Mutating a nanobody against a DUF5655 domain-containing protein

The target is a DUF5655 domain-containing protein from Actinomycetota.

Target sequence: MDRWTVEDALEDSRCGLAVHEAVLAALRTAGPVEVHPTRTQVAYRRRRAFAWLWWPGRWLRHPTADVVLTVSLGRVDDSPRWKEVVHPTRLHWVHHLEVSTAADVDAQVAAWLREAYDRAG

Starting nanobody (numbered sequentially along the chain): EVQLVESGGGLVQPGGSLRLSCAASDYTFSDYAMGWYRQAPGKGREFVAAIELSGDTIYADSVKGRFTISRDNSKNTVYLQMNSLRAEDTAVYYCAALHNPFFEGAYWGQGTQVTVSS

Folding the sequences together gives this model.
């Protein structure tokens, strides 16, 4: 676990590292965040993990996006930008966003990350 | 849409073995990571094992060393070899085509019953 890097988790993505940096930039005004890479994903943590960045090519031979940003919220967000929303636990809705470039981490995405960040504290 | 059909379940004594199979009806089977889940009566569905597109495998701690996941893309089939079975392994076993590292199945089979009792 501790031996994995962000680069390892995002291995074959084209823009994964740039998107990772954009996520960190979006969270800079929210406060400190812990970055926890595993073999399969980069977790962004406060007291608990609240967002993840991962490469879909590890799971799908023909992914439709370069990376996926996953955000845990305490509500269903009905934006059409979400590829998929799942309700794995009573208090958490997990929202999957397909990302093609770092510019996709825009003001709306930053707001979702901030909401998730505030909730994870 | 991928159709998945599990087979190979049954009644077995503790310490026994079973091999589950999951046949896929779609030629795109090899485009997915695959996994096995199980659900005991009155409990939620729990992760058992996954095999990534690379062939790398992942196991729940409760089955490590006893269960082996494998796949044969030429037969559109994924397998779960279950050895050293215990009563707590009793469950309906489901295979799934996976699409993310949270082990959320995109497509699910109907399940096959495994019962471990003396």
């Amino acid at each position: 676990m501790d031996r994995w890097t962000v680069e390892d988790a995002l291995e074959d993505s084209r823009c994964g590292l740039a998107v990772h940096e954009a996520v960190l930039a979006a969270l800079r005004t929210a406060g400190p965040v812990e970055v926890h890479p595993t073999r399969t994903q980069v977790a962004y943590r406060r007291r608990r993990a609240f967002a993840w960045l991962w490469w879909p090519g590890r799971w799908l031979r023909h992914p439709t996006a370069d990376v996926v940003l996953t955000v845990s919220l305490g509500r269903v967000d009905d934006s059409p930008r979400w590829k998929e929303v799942v309700h794995p636990t009573r208090l958490h809705w997990v929202h999957h966003l397909e990302v093609s470039t770092a510019a996709d981490v825009d003001a709306q995405v930053a707001a979702w990350l901030r909401e998730a960040y505030d909730r994870a504290g | 849409e991928v159709q998945l059909v599990e087979s190979g379940g049954g009644l077995v004594q503790p310490g026994g073995s079973l091999r589950l199979s999951c046949a896929a009806s779609d030629y795109t089977f090899s485009d997915y990571a695959m996994g096995w889940y199980r659900q005991a009566p009155g409990k939620g569905r729990e992760f058992v094992a996954a095999i990534e597109l690379s062939g790398d495998t992942i196991y729940a701690d409760s089955v490590k060393g006893r269960f082996t996941i494998s796949r044969d893309n030429s037969k559109n089939t994924v397998y779960l070899q279950m050895n050293s079975l215990r009563a707590e392994d009793t469950a309906v076993y489901y295979c799934a085509a996976l699409h993310n590292p949270f082990f959320e199945g995109a497509y699910w089979g109907q399940g096959t019953q495994v019962t471990v009792s003396s």

All structures and outcomes here are computer predictions, with no experimental check.

Trial 1 makes the mutation N100S in the nanobody's CDR3, where the asparagine rests against target W54. For binding, it is predicted to be essentially inconsequential. Serine still touches W54, while binder L53 loses contact with target R58 and binder E104 moves away from the like-charged target E84. The asparagine's amide seems dispensable, and the starting design remains the baseline.

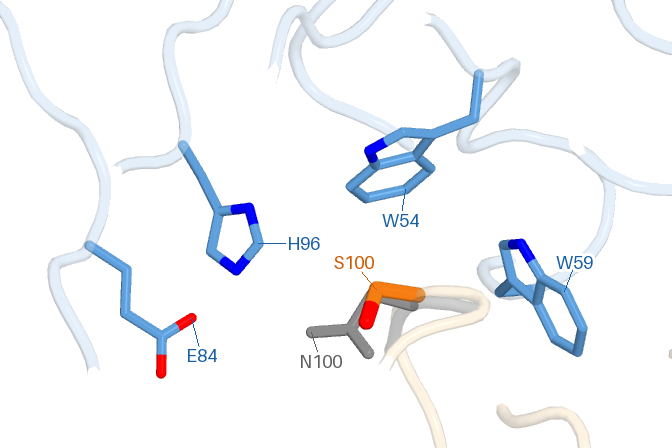
N100S near target W54 and W59, with the old side chain gray, the new one orange and target residues blue. In every panel, a dashed line is a polar contact in that particular model; the text counts only contacts that most of the models share.

Trial 2 tries P101R in CDR3, replacing a proline nestled against target Q41, W54 and W59. Predicted affinity turns out lower, and no reliable bound structure emerges. A long, charged side chain probably fits poorly where a compact ring meets tryptophans, and the loop may also miss proline's rigidity. The proline stays.

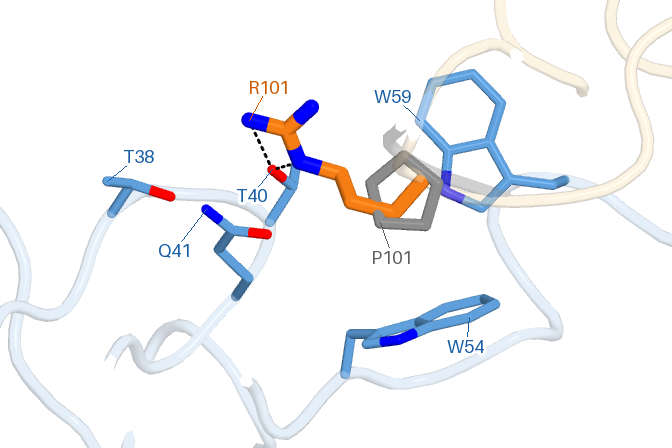
P101R with target Q41, W54 and W59.

Trial 3 combines A33Y, E52D and N100W. In CDR1, A33 touches target W59 and hydrogen-bonds to it backbone to backbone. In CDR2, E52 forms a salt bridge with target R39 and leans on target R58, while N100 meets target W54. The resulting binder is predicted to grip less firmly than the baseline. Its position on the target is uncertain. The new rings could crowd the interface, or the shorter acid could fall short of R39. All three mutations are dropped.

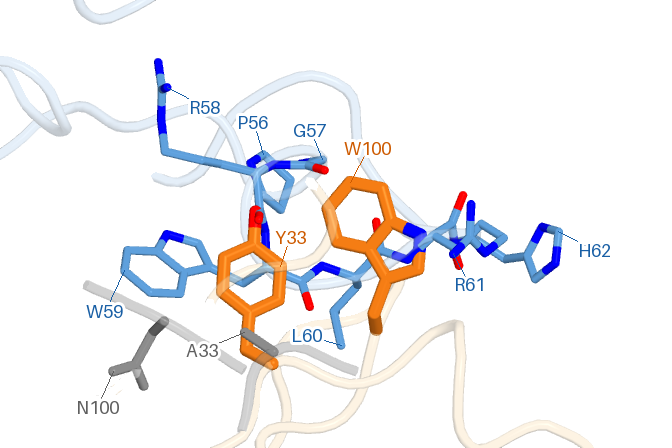
N100W and A33Y, laid onto the earlier design's pose, near target R58, W59 and L60.

Trial 4 makes F102Y in CDR3, where the phenylalanine sits among target W52, W54, T70 and H96. Predicted binding goes down, and the complex cannot be modelled with confidence. Tyrosine adds only a hydroxyl, so this largely aromatic pocket may lack room or a hydrogen-bond partner for it. Phenylalanine is kept.

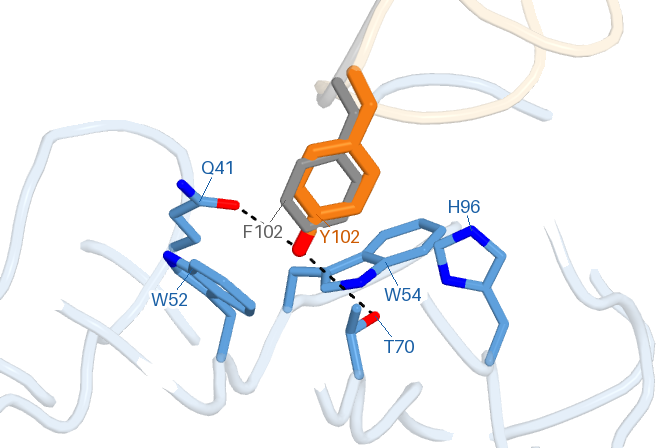
F102Y among target W52, W54, T70 and H96.

Trial 5 brings together D31W, E52Y and N100H. In CDR1, D31 holds target R61 through packing, a salt bridge and a backbone hydrogen bond. E52 contacts target R39 and R58, and N100 contacts target W54. Modelled engagement of the target wanes, with no convincing placement. The set removes salt bridges and adds bulk at once, so the cause is unclear, and it is discarded.

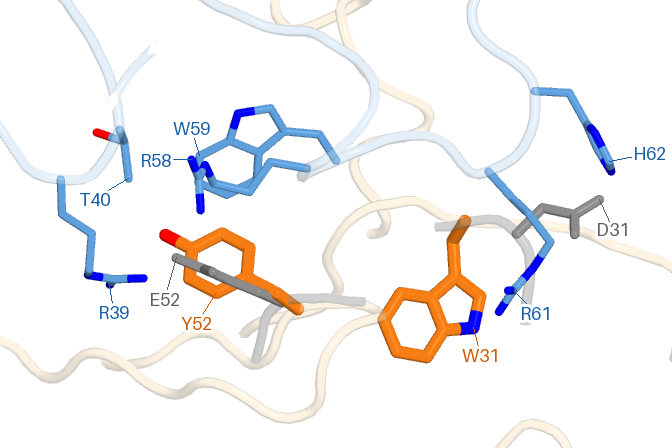
E52Y and D31W, laid onto the earlier design's pose, with target R39, R58 and R61.

Trial 6 pairs N100Q, beside target W54, with F102I, in the pocket lined by target W52, W54, T70 and H96. The pair is predicted to be harmful to binding and gives no dependable complex. Branched isoleucine may be a poor substitute for a flat ring, although the longer glutamine could also contribute. Neither is kept.

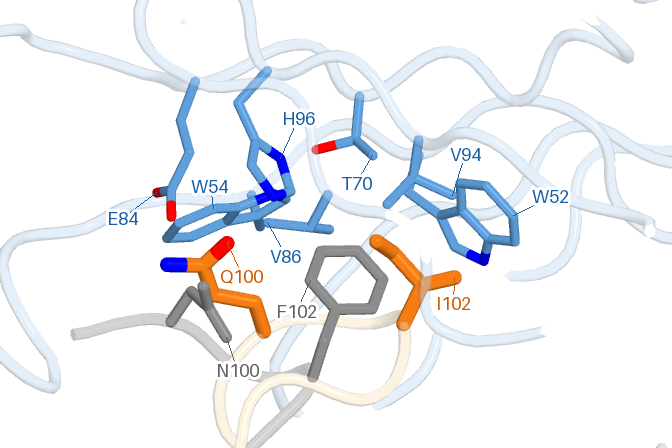
F102I and N100Q with target W52, W54, T70 and H96.

Trial 7 makes D31N, removing the charge that pairs with target R61. Predicted affinity comes out about the same. Asparagine keeps the packing and the backbone bond, and trades the salt bridge for a hydrogen bond to R61. A similarly sized polar group apparently suffices here. The baseline retains D31.

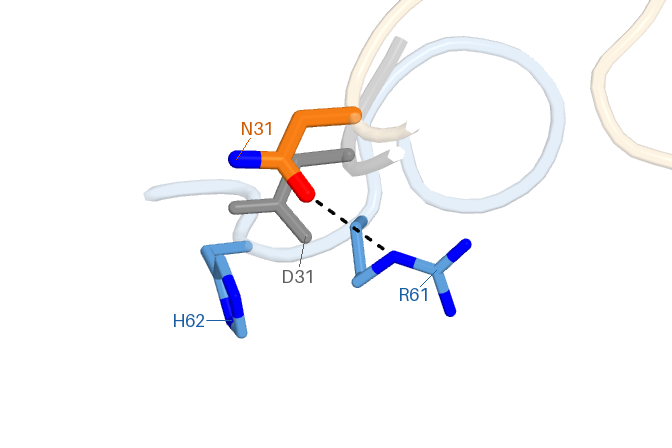
D31N beside target R61 and H62.

Trial 8 tests S30Y, D56Q and N100Y. S30 in CDR1 hydrogen-bonds through its backbone to target R61, D56 in CDR2 has a salt bridge with target R39, and N100 touches target W54. This variant is expected to hold the target less firmly, and how it would sit is unresolved. The lost charge or either tyrosine could be responsible, so nothing carries forward.

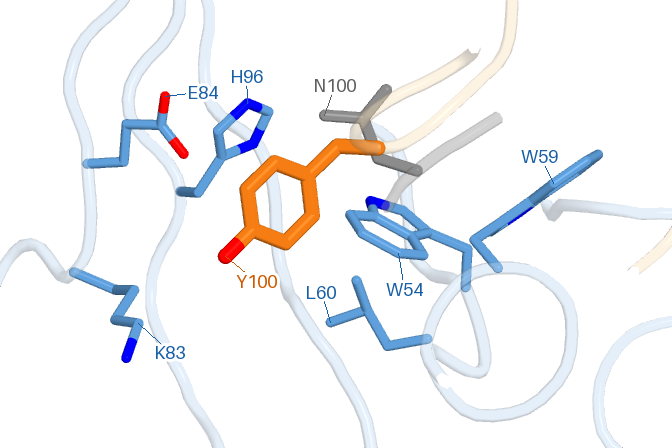
N100Y near target W54, W59 and L60.

Trial 9 makes E52Y alone, replacing the glutamate that pairs with target R39 and touches target R58. Predicted binding goes up. The salt bridge is gone, but tyrosine lies against target T40 as well as R58. A broad ring probably covers this surface better than a thin, flexible acid. This also suggests that the trouble in trial 5 involved the accompanying mutations. E52Y joins the baseline.

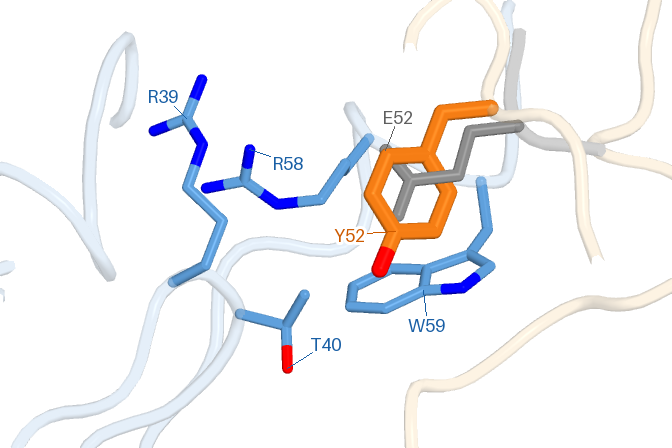
E52Y with target R39, T40 and R58.

Trial 10 combines Y32R, at a CDR1 residue touching target L60, with F102L in the aromatic pocket. Predicted engagement weakens. Arginine still reaches L60, whereas leucine keeps target W52 and T70 but loses target W54 and H96. An underfilled pocket is a plausible cause, though Y32R may share the blame. Both are set aside.

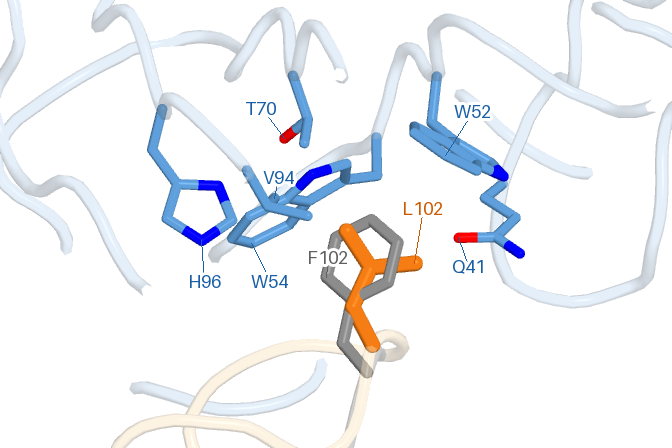
F102L among target W52, W54, T70 and H96.

Trial 11 makes Y52H and E104S. Binder Y52 lies on target T40 and R58. E104, in CDR3, touches target V86, now hydrogen-bonds to target H96, and sits near the like-charged target E84. The combination is computed to be detrimental, leaving no trustworthy bound arrangement. Any relief of charge repulsion may be outweighed by the smaller ring at 52 or the loss of the glutamate's contacts. The baseline stands.

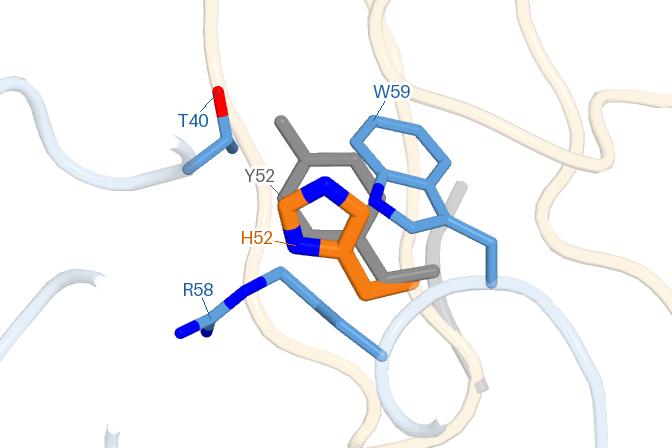
Y52H beside target T40, R58 and W59.

Trial 12 tries H99I in CDR3, where the histidine leans on target L60. Predicted affinity ends up lower. Isoleucine also touches L60, and binder E104 is no longer close to target E84, so the contacts do not explain the loss. A greasier side chain is evidently not enough, and H99 remains.

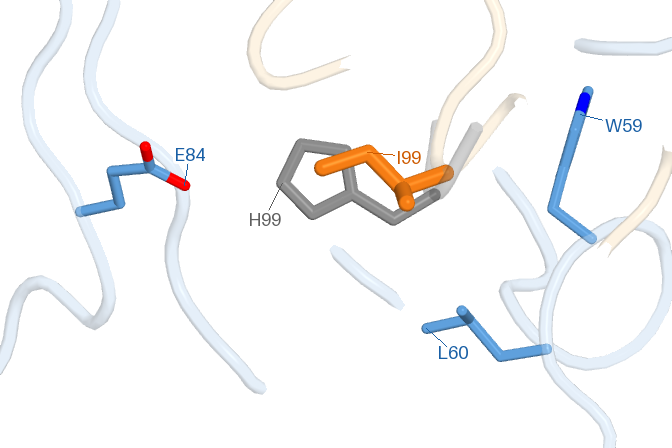
H99I near target L60 and E84.

Trial 13 makes I58D at a CDR2 position with no consistent target contact. This yields a binder predicted to grip more firmly. The aspartate lies against target R39 and forms a salt bridge with it, and binder Y52 now touches R39 too. The likely benefit is a fresh acidic partner for the arginine, gained without giving up the tyrosine. I58D enters the baseline.

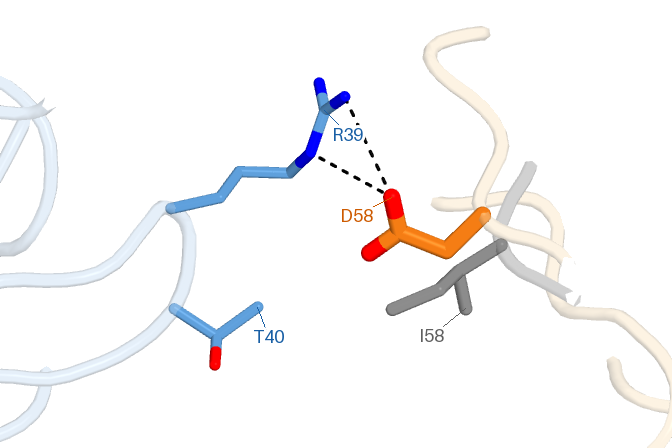
I58D with target R39 and T40.

Trial 14 tests L53N in CDR2. The leucine lies along target R58, W59, L60 and R61, with a backbone-to-backbone hydrogen bond to R58. Computed binding drops. Asparagine preserves that bond and adds one to the backbone of W59, but loses the packing along this stretch. Nonpolar contact seems to be worth more here than an extra hydrogen bond, and the mutation is not kept.

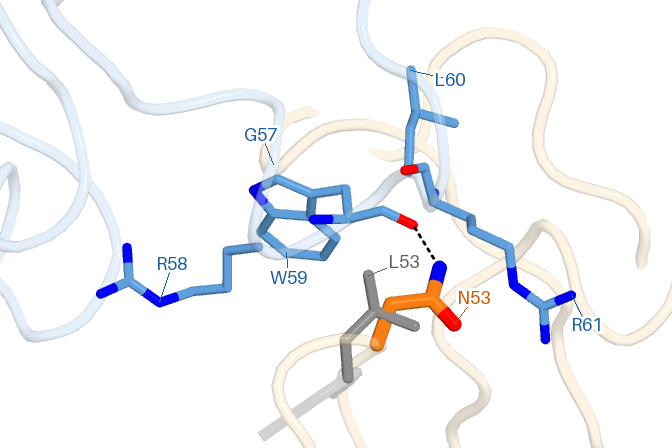
L53N along target R58, W59, L60 and R61.

Trial 15 combines S30D, T57D and H99F. The backbone of S30 bonds to target R61, T57 in CDR2 only grazes target R39, and H99 meets target L60. The variant's predicted engagement fades. Each replacement keeps its predecessor's contact, but binder D58 loses its salt bridge to R39 and binder Y52 loses a contact it had with target W59. Another acid beside D58 may disturb CDR2, though no single mutation can be blamed. The set is dropped.

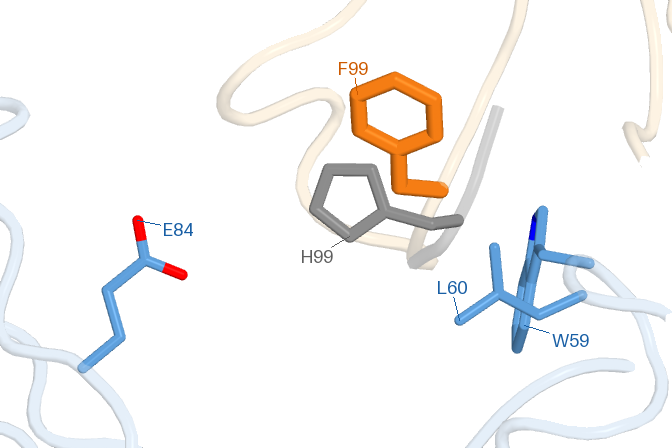
H99F near target W59, L60 and E84.

Trial 16 makes H99D and N100V, at the residues touching target L60 and W54 respectively. The pair is predicted to be severely harmful, and no credible complex is found. Aspartate could be repelled by nearby target E84, and branched valine might strain the loop. The baseline is unchanged.

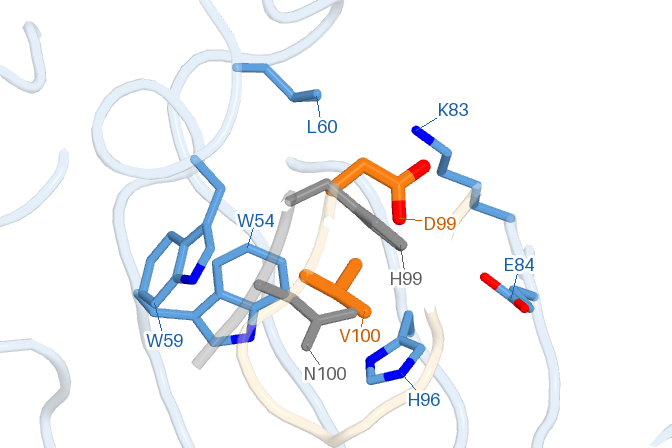
H99D and N100V with target W54, L60 and E84.

Trial 17 pairs L53V, at the residue lying along target R58 to R61, with N100S, beside target W54. Predicted affinity turns out higher. Valine keeps leucine's packing and backbone bond, while serine still touches W54 and gains a backbone hydrogen bond to target W59. Binder E104 reaches target P88 and moves clear of target E84, although binder Y52 and D58 stop packing against target R39. The smaller side chains may let the loops settle better. N100S was roughly neutral in the starting design, but L53V has not been tried alone, so the credit stays shared. Both join the baseline.

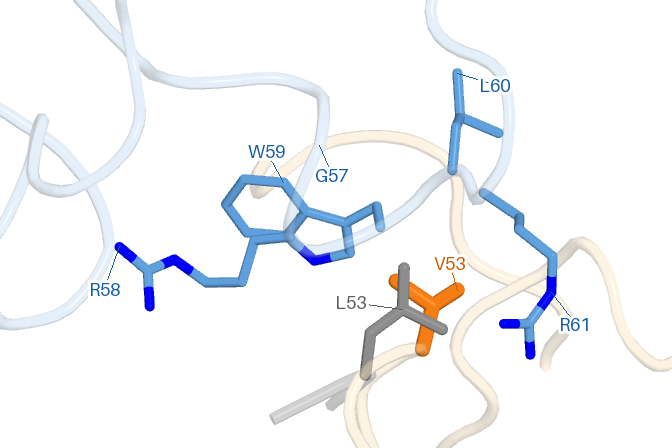
L53V along target R58, W59, L60 and R61.

Trial 18 makes H99K, F103P and G105T, all in CDR3. H99 touches target L60, while F103 and G105 have no persistent target contact in the baseline. The resulting binder is predicted to hold on more firmly. Lysine keeps L60 and forms a salt bridge with target E84, and threonine settles against target E84 and H96. Proline has no lasting contact but may stiffen the loop. Binder D31 loses its packing on target R61. A positive charge facing E84 would fit the poorer results of variants with isoleucine, phenylalanine or aspartate at 99, though lysine's share is not isolated. All three are kept.

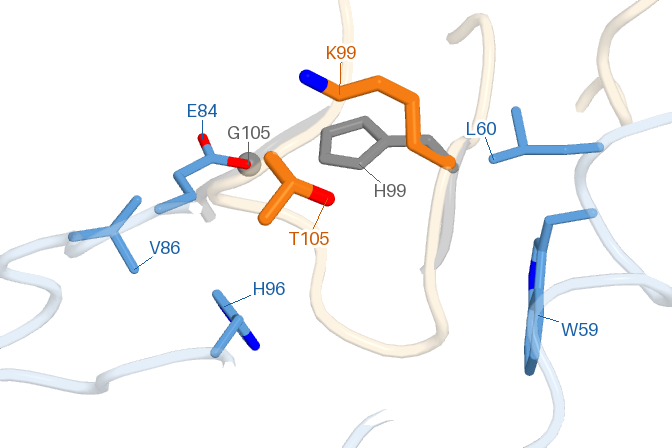
H99K and G105T with target L60, E84 and H96.

The best design overall carries E52Y, L53V, I58D, H99K, N100S, F103P and G105T. It is predicted to bind far better than the start, with a confidently modelled interface.

Final sequence: EVQLVESGGGLVQPGGSLRLSCAASDYTFSDYAMGWYRQAPGKGREFVAAIYVSGDTDYADSVKGRFTISRDNSKNTVYLQMNSLRAEDTAVYYCAALKSPFPETAYWGQGTQVTVSS

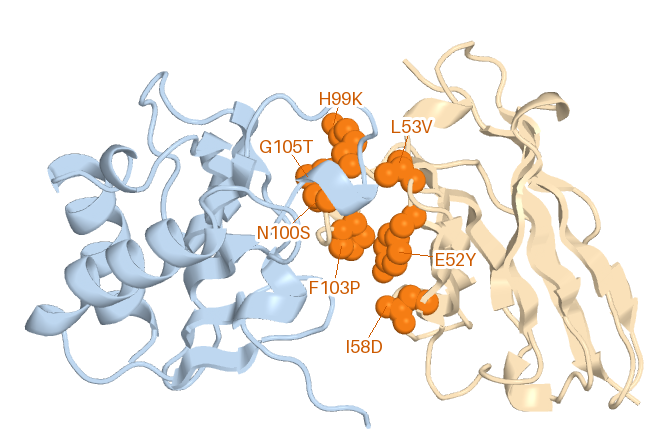
The whole final complex, with the target pale blue, the binder pale orange and side chains that differ from the start as orange spheres.

Against this target, the predictions favor a CDR3 with proline at 101, against target Q41, W54 and W59, and phenylalanine at 102, among target W52, W54, T70 and H96. Every variant replacing either fared worse. Along target R58 to R61, they favor backbone hydrogen bonds from binder positions 30, 31, 33, 53 and 100, supported by tyrosine at 52, a nonpolar residue such as valine at 53, and a small serine at 100. Position 31 accepts aspartate or asparagine. Around this core, they favor an acid at binder 58 for target R39 and, less certainly, lysine at 99 and threonine at 105 toward target E84.

The predictions argue against arginine at binder 101, even a close relative of phenylalanine at 102, asparagine at 53 and isoleucine at 99. An acid at 99 and larger or branched residues at 100 also look risky, although these were tried only alongside other mutations.